# Mutating a minibinder against a polysaccharide deacetylase

The target was a polysaccharide deacetylase family protein from Paenalkalicoccus suaedae.

Target sequence: MALTFDDGPGRLTSAFLDCLEELDVGATFFWQTRYLHHKRPFKRALANGHSIGSHAHKHRDLTKRSFEEQFDSLQTSVSLFSTVMNHEATLVRPPYGQYNKETQRAVDQLGLRMIMWDVASFDWELKEDPEKITRLVVDNVKSGSIVLLHELPQTLVALPAIVHELRQKGYHFVVL

Starting binder: RRRSYPPPYIRVKPNFSELELEALKEFAKKGRDLVLLSAGASEEEVKEVVRLFKENGIPFELR

All structures and binding outcomes here were computed by a model, and none was measured in the laboratory.

## F27V and R63A

With F27V and R63A, the binder was far less likely to bind, by the model, and the starting design remained the current lead. F27, on the binder's first helix, had rested against target F122, E125 and L126, while the terminal R63 touched target Q98. The variant could not be placed reliably. Valine probably left much of the ring's space empty, although R63A may also have contributed.

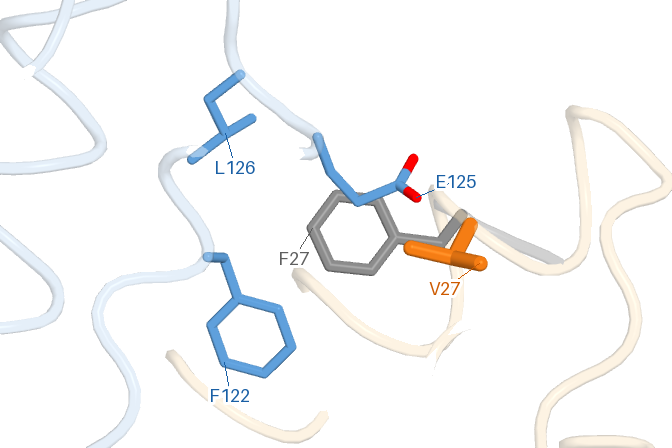
F27V beside target F122, E125 and L126, with the old side chain gray, the new one orange and target residues blue. In every panel, a dashed line is a polar contact in that particular model; the text counts only contacts that most of the models share.

## K13Y and L37R

K13Y with L37R was computed to be strongly unfavorable and was dropped. The binder's loop residue K13 had only grazed target D118, whereas L37, on its second strand, lay against target Q98. No dependable complex emerged. A long, charged arginine may have fitted poorly in leucine's place, but the tyrosine's effect could not be separated.

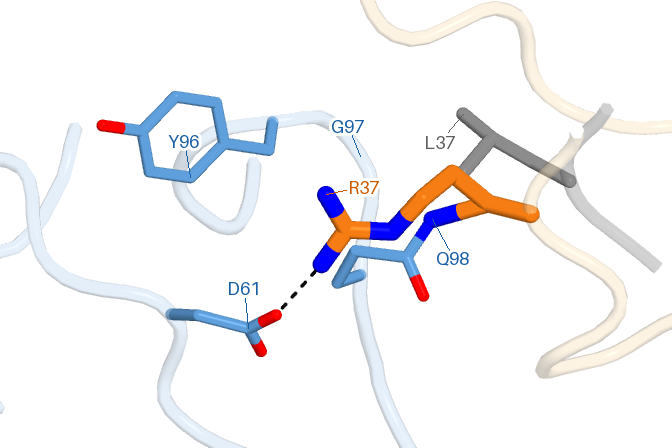
L37R with target D61, Y96, G97 and Q98.

## L19Y, E20A, F27L and L37F

The variant combining L19Y, E20A, F27L and L37F badly underperformed the current lead in silico. On the binder's first helix, L19 had met target R135 and L136, and E20 had met target N140. Altering these along with F27 and L37 disturbed much of the binding face at once, and the uncertain placement that resulted singled out no culprit.

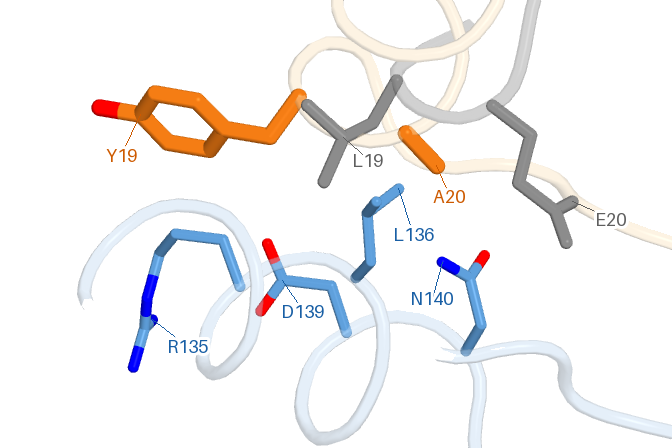
L19Y and E20A with target R135, L136, D139 and N140.

## P6F and N15H

P6F and N15H together were expected to enhance affinity, and this variant became the current lead. In the binder's N-terminal loop, P6 had only brushed target Y96, W124 and E125. Phenylalanine settled against target H59, Y96 and W124, and its backbone hydrogen-bonded to W124. Binder K13 also gained a hydrogen bond to the backbone of target D118.

A large ring suits such aromatic surroundings, and unlike proline, phenylalanine has a backbone NH to donate. Binder loop position 15 made no lasting contact before or after, so P6F was the likelier contributor, though it was not tested alone.

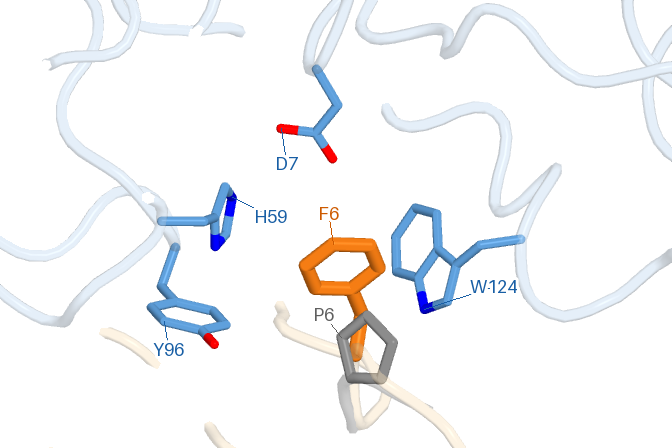
P6F with target D7, H59, Y96 and W124.

## Y5F and I10Q

Y5F and I10Q left predicted binding about the same and were not carried forward. Binder Y5 had made only a glancing contact with target Y96, and phenylalanine made no stable one. On the first strand, glutamine leaned on target F122 as I10 had, suggesting some tolerance for a polar residue. Binder P8 gained contact with F122, while binder G40 lost a backbone hydrogen bond to target Y99.

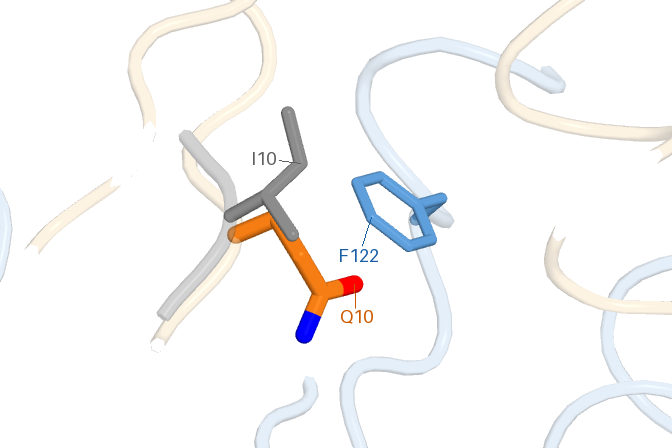
I10Q beside target F122.

## E26L and F27T

Introducing E26L and F27T was expected to hurt severely, so the current lead stood. Leucine could not preserve the salt bridge from binder E26 to target K132, and the small, polar threonine was a poor match for target F122 and L126. Either loss might explain why the model found no convincing binding arrangement.

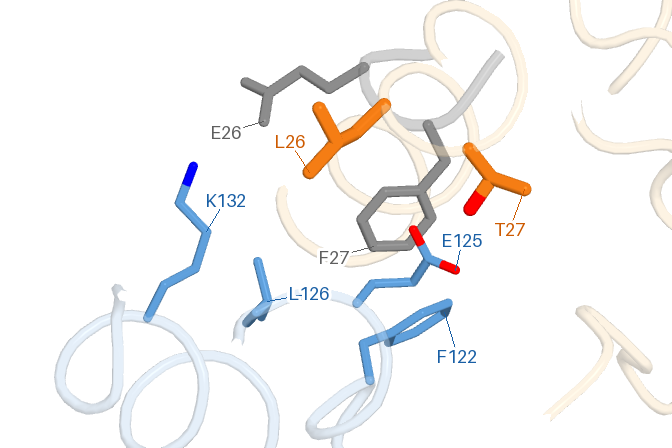
F27T and E26L with target F122, E125, L126 and K132.

## R11S and R32V

R11S plus R32V made binding much less likely, by the model, and both were discarded. R11, on the binder's first strand, had lain along target M116 and W117 and hydrogen-bonded to the W117 backbone. The binder's loop residue R32 had formed a salt bridge with target E125. Arginine offers both a long hydrocarbon stem and a charged tip, which neither replacement could supply. The variant's position on the target was left uncertain.

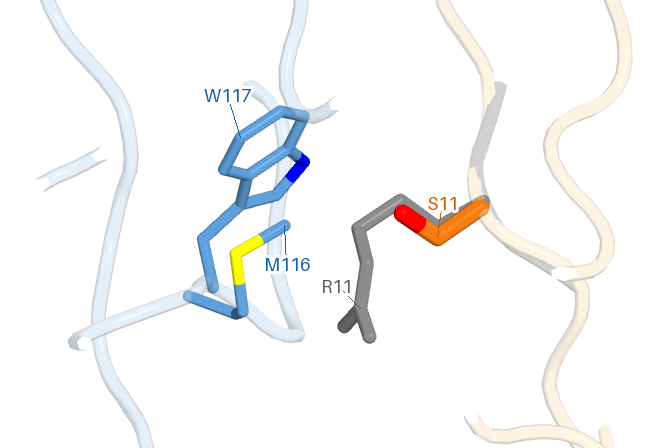
R11S with target M116 and W117, the variant overlaid on the earlier design's pose.

## L24I and F27Y

The pair L24I and F27Y was computed to be highly unfavorable and was set aside. Both binder residues had faced target F122 from the first helix, and without them no reliable complex formed in the model. Even conservative mutations carry risks: isoleucine branches close to the helical backbone, and tyrosine adds a hydroxyl that needs room and a partner. A snug site might reject either.

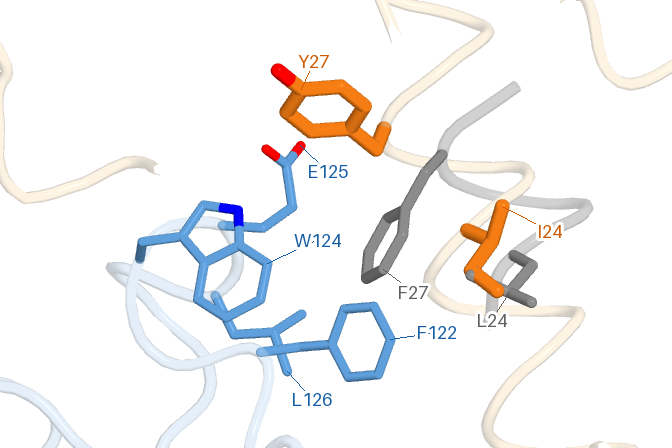
F27Y and L24I with target F122, W124, E125 and L126.

## F6P, P8I, E20M and L52I

Together, F6P, P8I, E20M and L52I fell far short of the current lead in silico, with no trustworthy placement. Restoring proline removed the binder ring that had met target H59, Y96 and W124, a plausible cost. However, binder P8 had touched target E125 and binder E20 had touched target N140, so those mutations could also have mattered. L52, on the binder's second helix, had no persistent target contact.

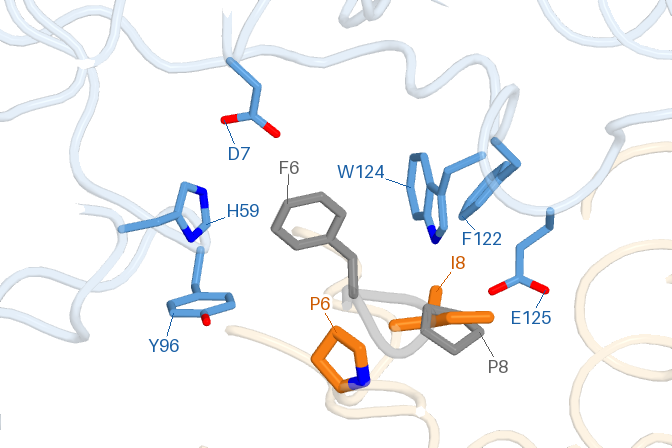
F6P and P8I with target D7, H59, Y96, F122, W124 and E125.

## E20I and A23G

E20I with A23G was expected to reduce affinity sharply and was not kept. On the binder's first helix, E20 had adjoined target N140 and A23 had adjoined target L136. The model could not dock the variant with confidence. Glycine removed alanine's methyl group, and both glycine and isoleucine favor helices less than the residues they replaced, so packing or helix stability may have suffered.

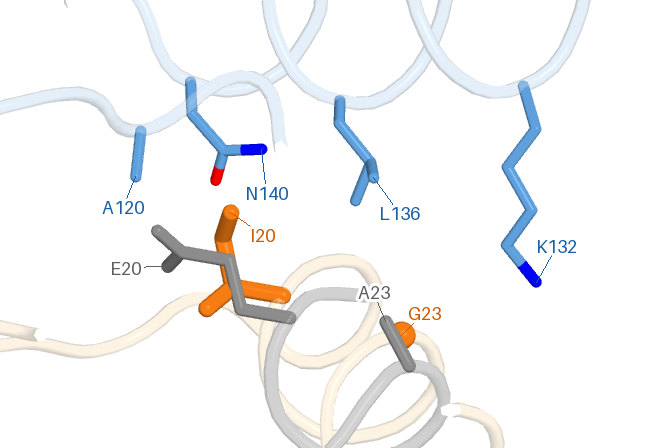
E20I and A23G with target A120, K132, L136 and N140.

## P8I, P14E, L19E and E20M

The combination of P8I, P14E, L19E and E20M greatly outperformed the current lead in silico and replaced it. The binder shifted on the target. I8 reached target F122 as well as E125, and M20 extended beyond target N140 to F122 and L136, plausibly because flexible, nonpolar methionine suited that hydrophobic patch. Where P14 had made no lasting contact, the binder's loop residue E14 hydrogen-bonded to target W117 and lay against W117 and D118. E19 retained contact with target R135 and L136 but sat near the like charge of target D139.

Binder H15 now formed a backbone-to-backbone hydrogen bond with target D118 and touched target K142, and binder Y9 reached target Q98. In exchange, binder F6 lost its contact with target H59 and its bond to W124, and binder K13 lost its bond to D118. P8I and E20M had also appeared alongside F6P and L52I with the opposite outcome, so their value probably depended on context.

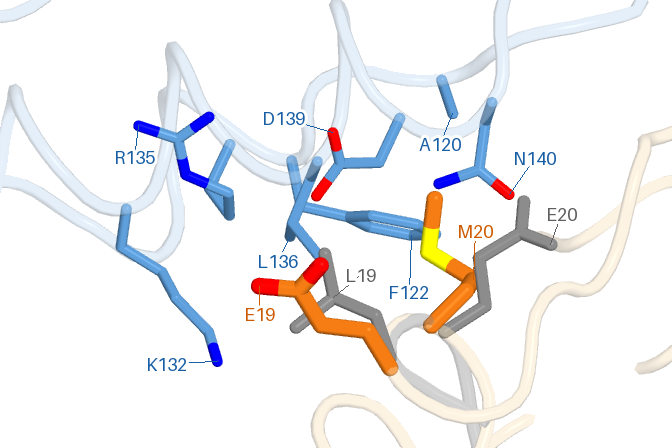
L19E and E20M with target A120, F122, K132, R135, L136, D139 and N140.

## H15F and M20F

By the model, H15F and M20F left the binder far less likely to bind, and neither was retained. F15 kept the backbone bond to target D118 but could not reproduce histidine's side-chain hydrogen bond to it. F20 touched target A120, F122 and N140 but not L136. Binder I10 also lost target F122, and binder E19 moved from target L136 toward D139. The rigid rings may have unsettled a close fit.

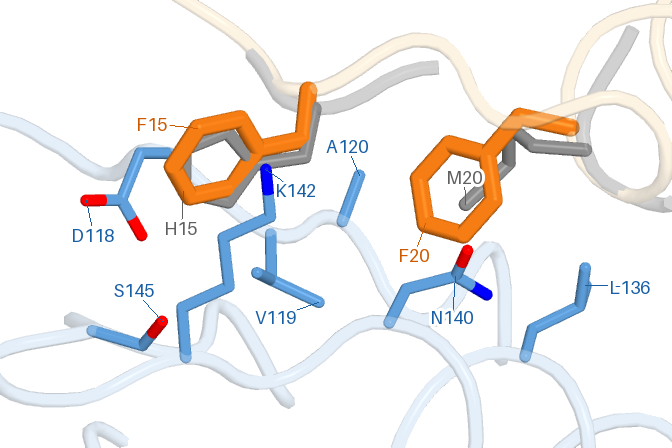
H15F and M20F with target D118, V119, A120, L136, N140, K142 and S145.

## E19L and L52I

E19L and L52I were computed to be roughly neutral, leaving the current lead in place. Leucine kept the contacts with target R135 and L136 and touched D139 without charge repulsion, while binder H15 gained a hydrogen bond to the backbone of target N140. Binder position 52 still had no lasting target contact. This suggested that L19E had contributed little to the earlier gain.

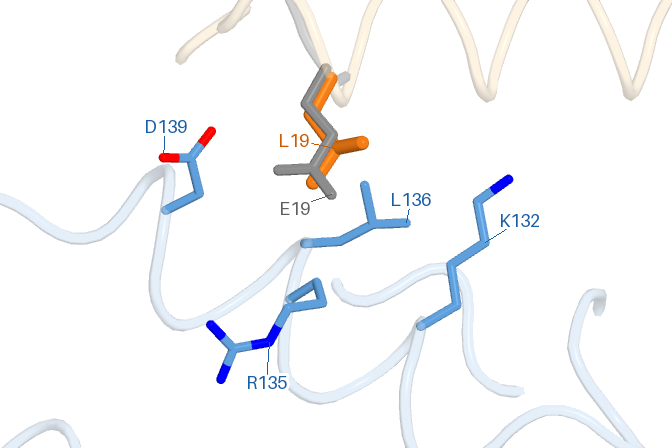
E19L with target K132, R135, L136 and D139.

## R11N and H15Y

R11N combined with H15Y was expected to hurt, and the current lead was kept. Asparagine preserved the hydrogen bond to the backbone of target W117 but no longer reached M116. Tyrosine held the backbone bond to target D118 while losing the side-chain one. Binder I10 lost target F122 and binder S17 lost its backbone bond to target N140. New contacts from binder E19 to target N140 and binder L37 to target G97 apparently did not compensate.

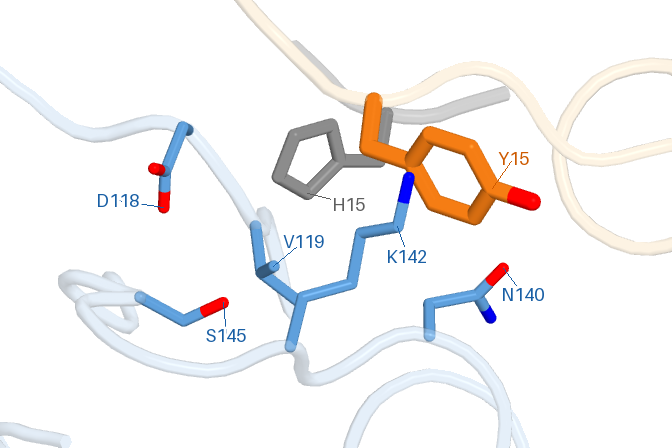
H15Y with target D118, V119, N140, K142 and S145.

## I8V, K13R, E14R and E19D

A variant carrying I8V, K13R, E14R and E19D underperformed by a wide margin in silico and was dropped. V8 still met target F122 and E125. R13 gained a salt bridge to target D118 and hydrogen bonds to the D118 and N140 backbones, though it approached the positive target K142. R14 lost glutamate's hold on target W117 and D118, and the shorter D19 lost target R135 and L136 while staying near D139. Binder H15 also gave up its backbone bond to D118, and binder L37 left target Q98. These losses seemed to outweigh the new salt bridge.

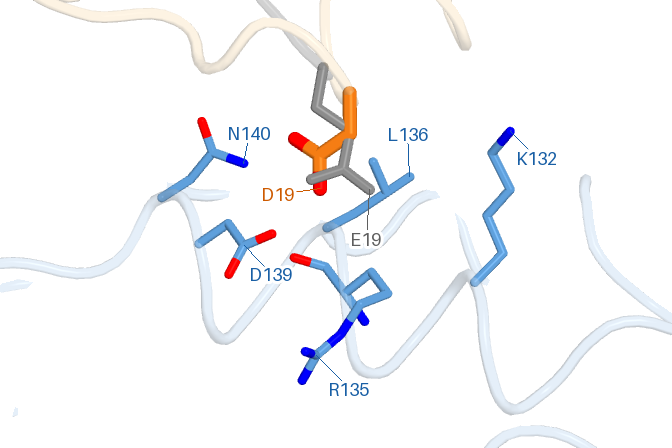
E19D with target K132, R135, L136, D139 and N140.

## Y9Q and I10Y

Y9Q and I10Y were expected to reduce affinity greatly and were not adopted. On the binder's first strand, Y9 had rested against target Y96 and Q98, and I10 against target F122. The variant had no credible placement. Since glutamine had been tolerated at position 10 in an earlier lead, the trouble may have been tyrosine's bulk there, the missing ring at 9, or both.

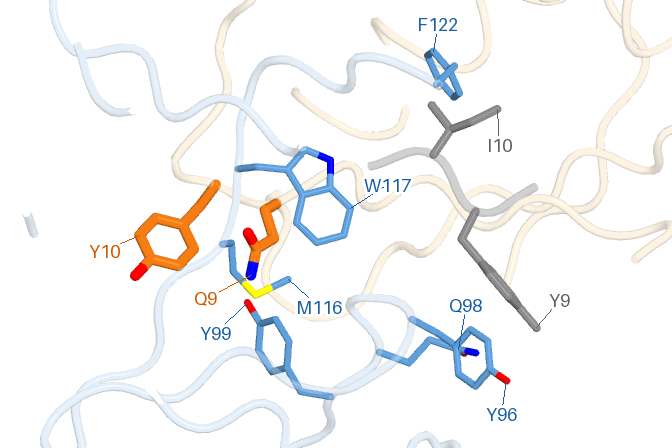
Y9Q and I10Y with target Y96, Q98, Y99, M116, W117 and F122, the variant overlaid on the earlier design's pose.

## I10T, F27L, A39G and R63A

The set I10T, F27L, A39G and R63A was computed to be very unfavorable, and the current lead stayed. Smaller side chains replaced binder I10 and F27 beside target F122, and binder A39, in a loop beside target Y99. R63 had by now only skimmed target Q98. The model could not settle on a complex, perhaps because so much nonpolar surface was removed together.

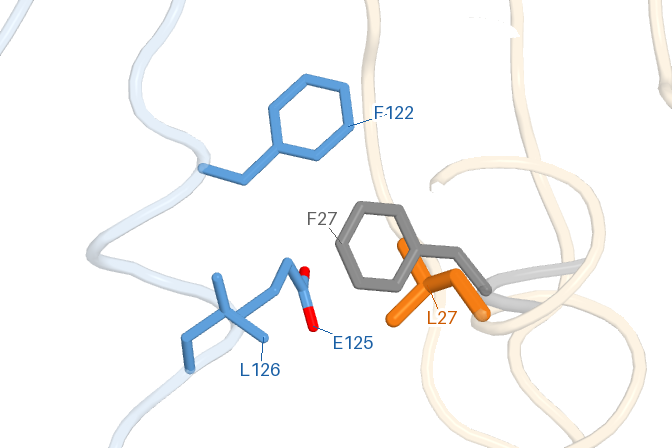
F27L with target F122, E125 and L126.

## What this target wants from a binder

The best design carried P6F, P8I, P14E, N15H, L19E and E20M. It had a confidently modelled interface and was far more likely to bind, by the model, than the starting design.

Final binder: RRRSYFPIYIRVKEHFSEEMLEALKEFAKKGRDLVLLSAGASEEEVKEVVRLFKENGIPFELR

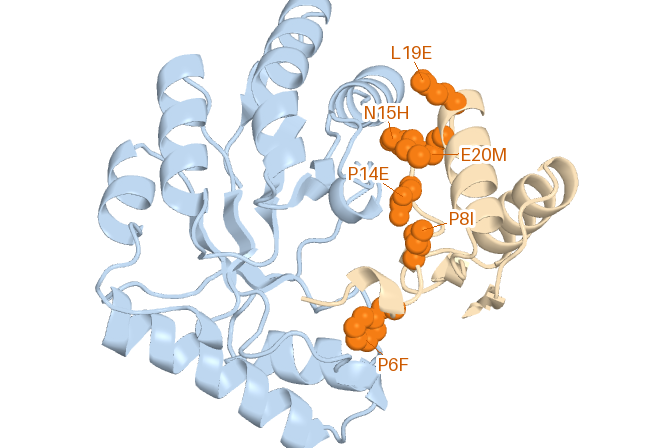
The final complex, with the target pale blue, the binder pale orange and side chains that differ from the start as orange spheres.

The predictions favored nonpolar cover around target F122 and L136, supplied by binder I8, I10, M20, A23, L24 and F27, and aromatic rings at binder positions 6 and 9 against target Y96. Every variant replacing F27 fared far worse, although each carried other mutations. Binder L37 and A39 added nonpolar contact with target Q98 and Y99.

Around these patches, the predictions favored polar partners: binder R11 and E14 for target W117, a histidine at 15 for target D118, a serine at 17 for target N140, and an arginine at 32 for target E125. Binder position 19 accepted leucine or glutamate, both able to reach target R135 and L136.

With the caution that mutations were always tested in groups, the predictions argued against shrinking the side chains at binder positions 11 and 27, placing glycine at 23, or putting larger rings at 10, 15 and 20.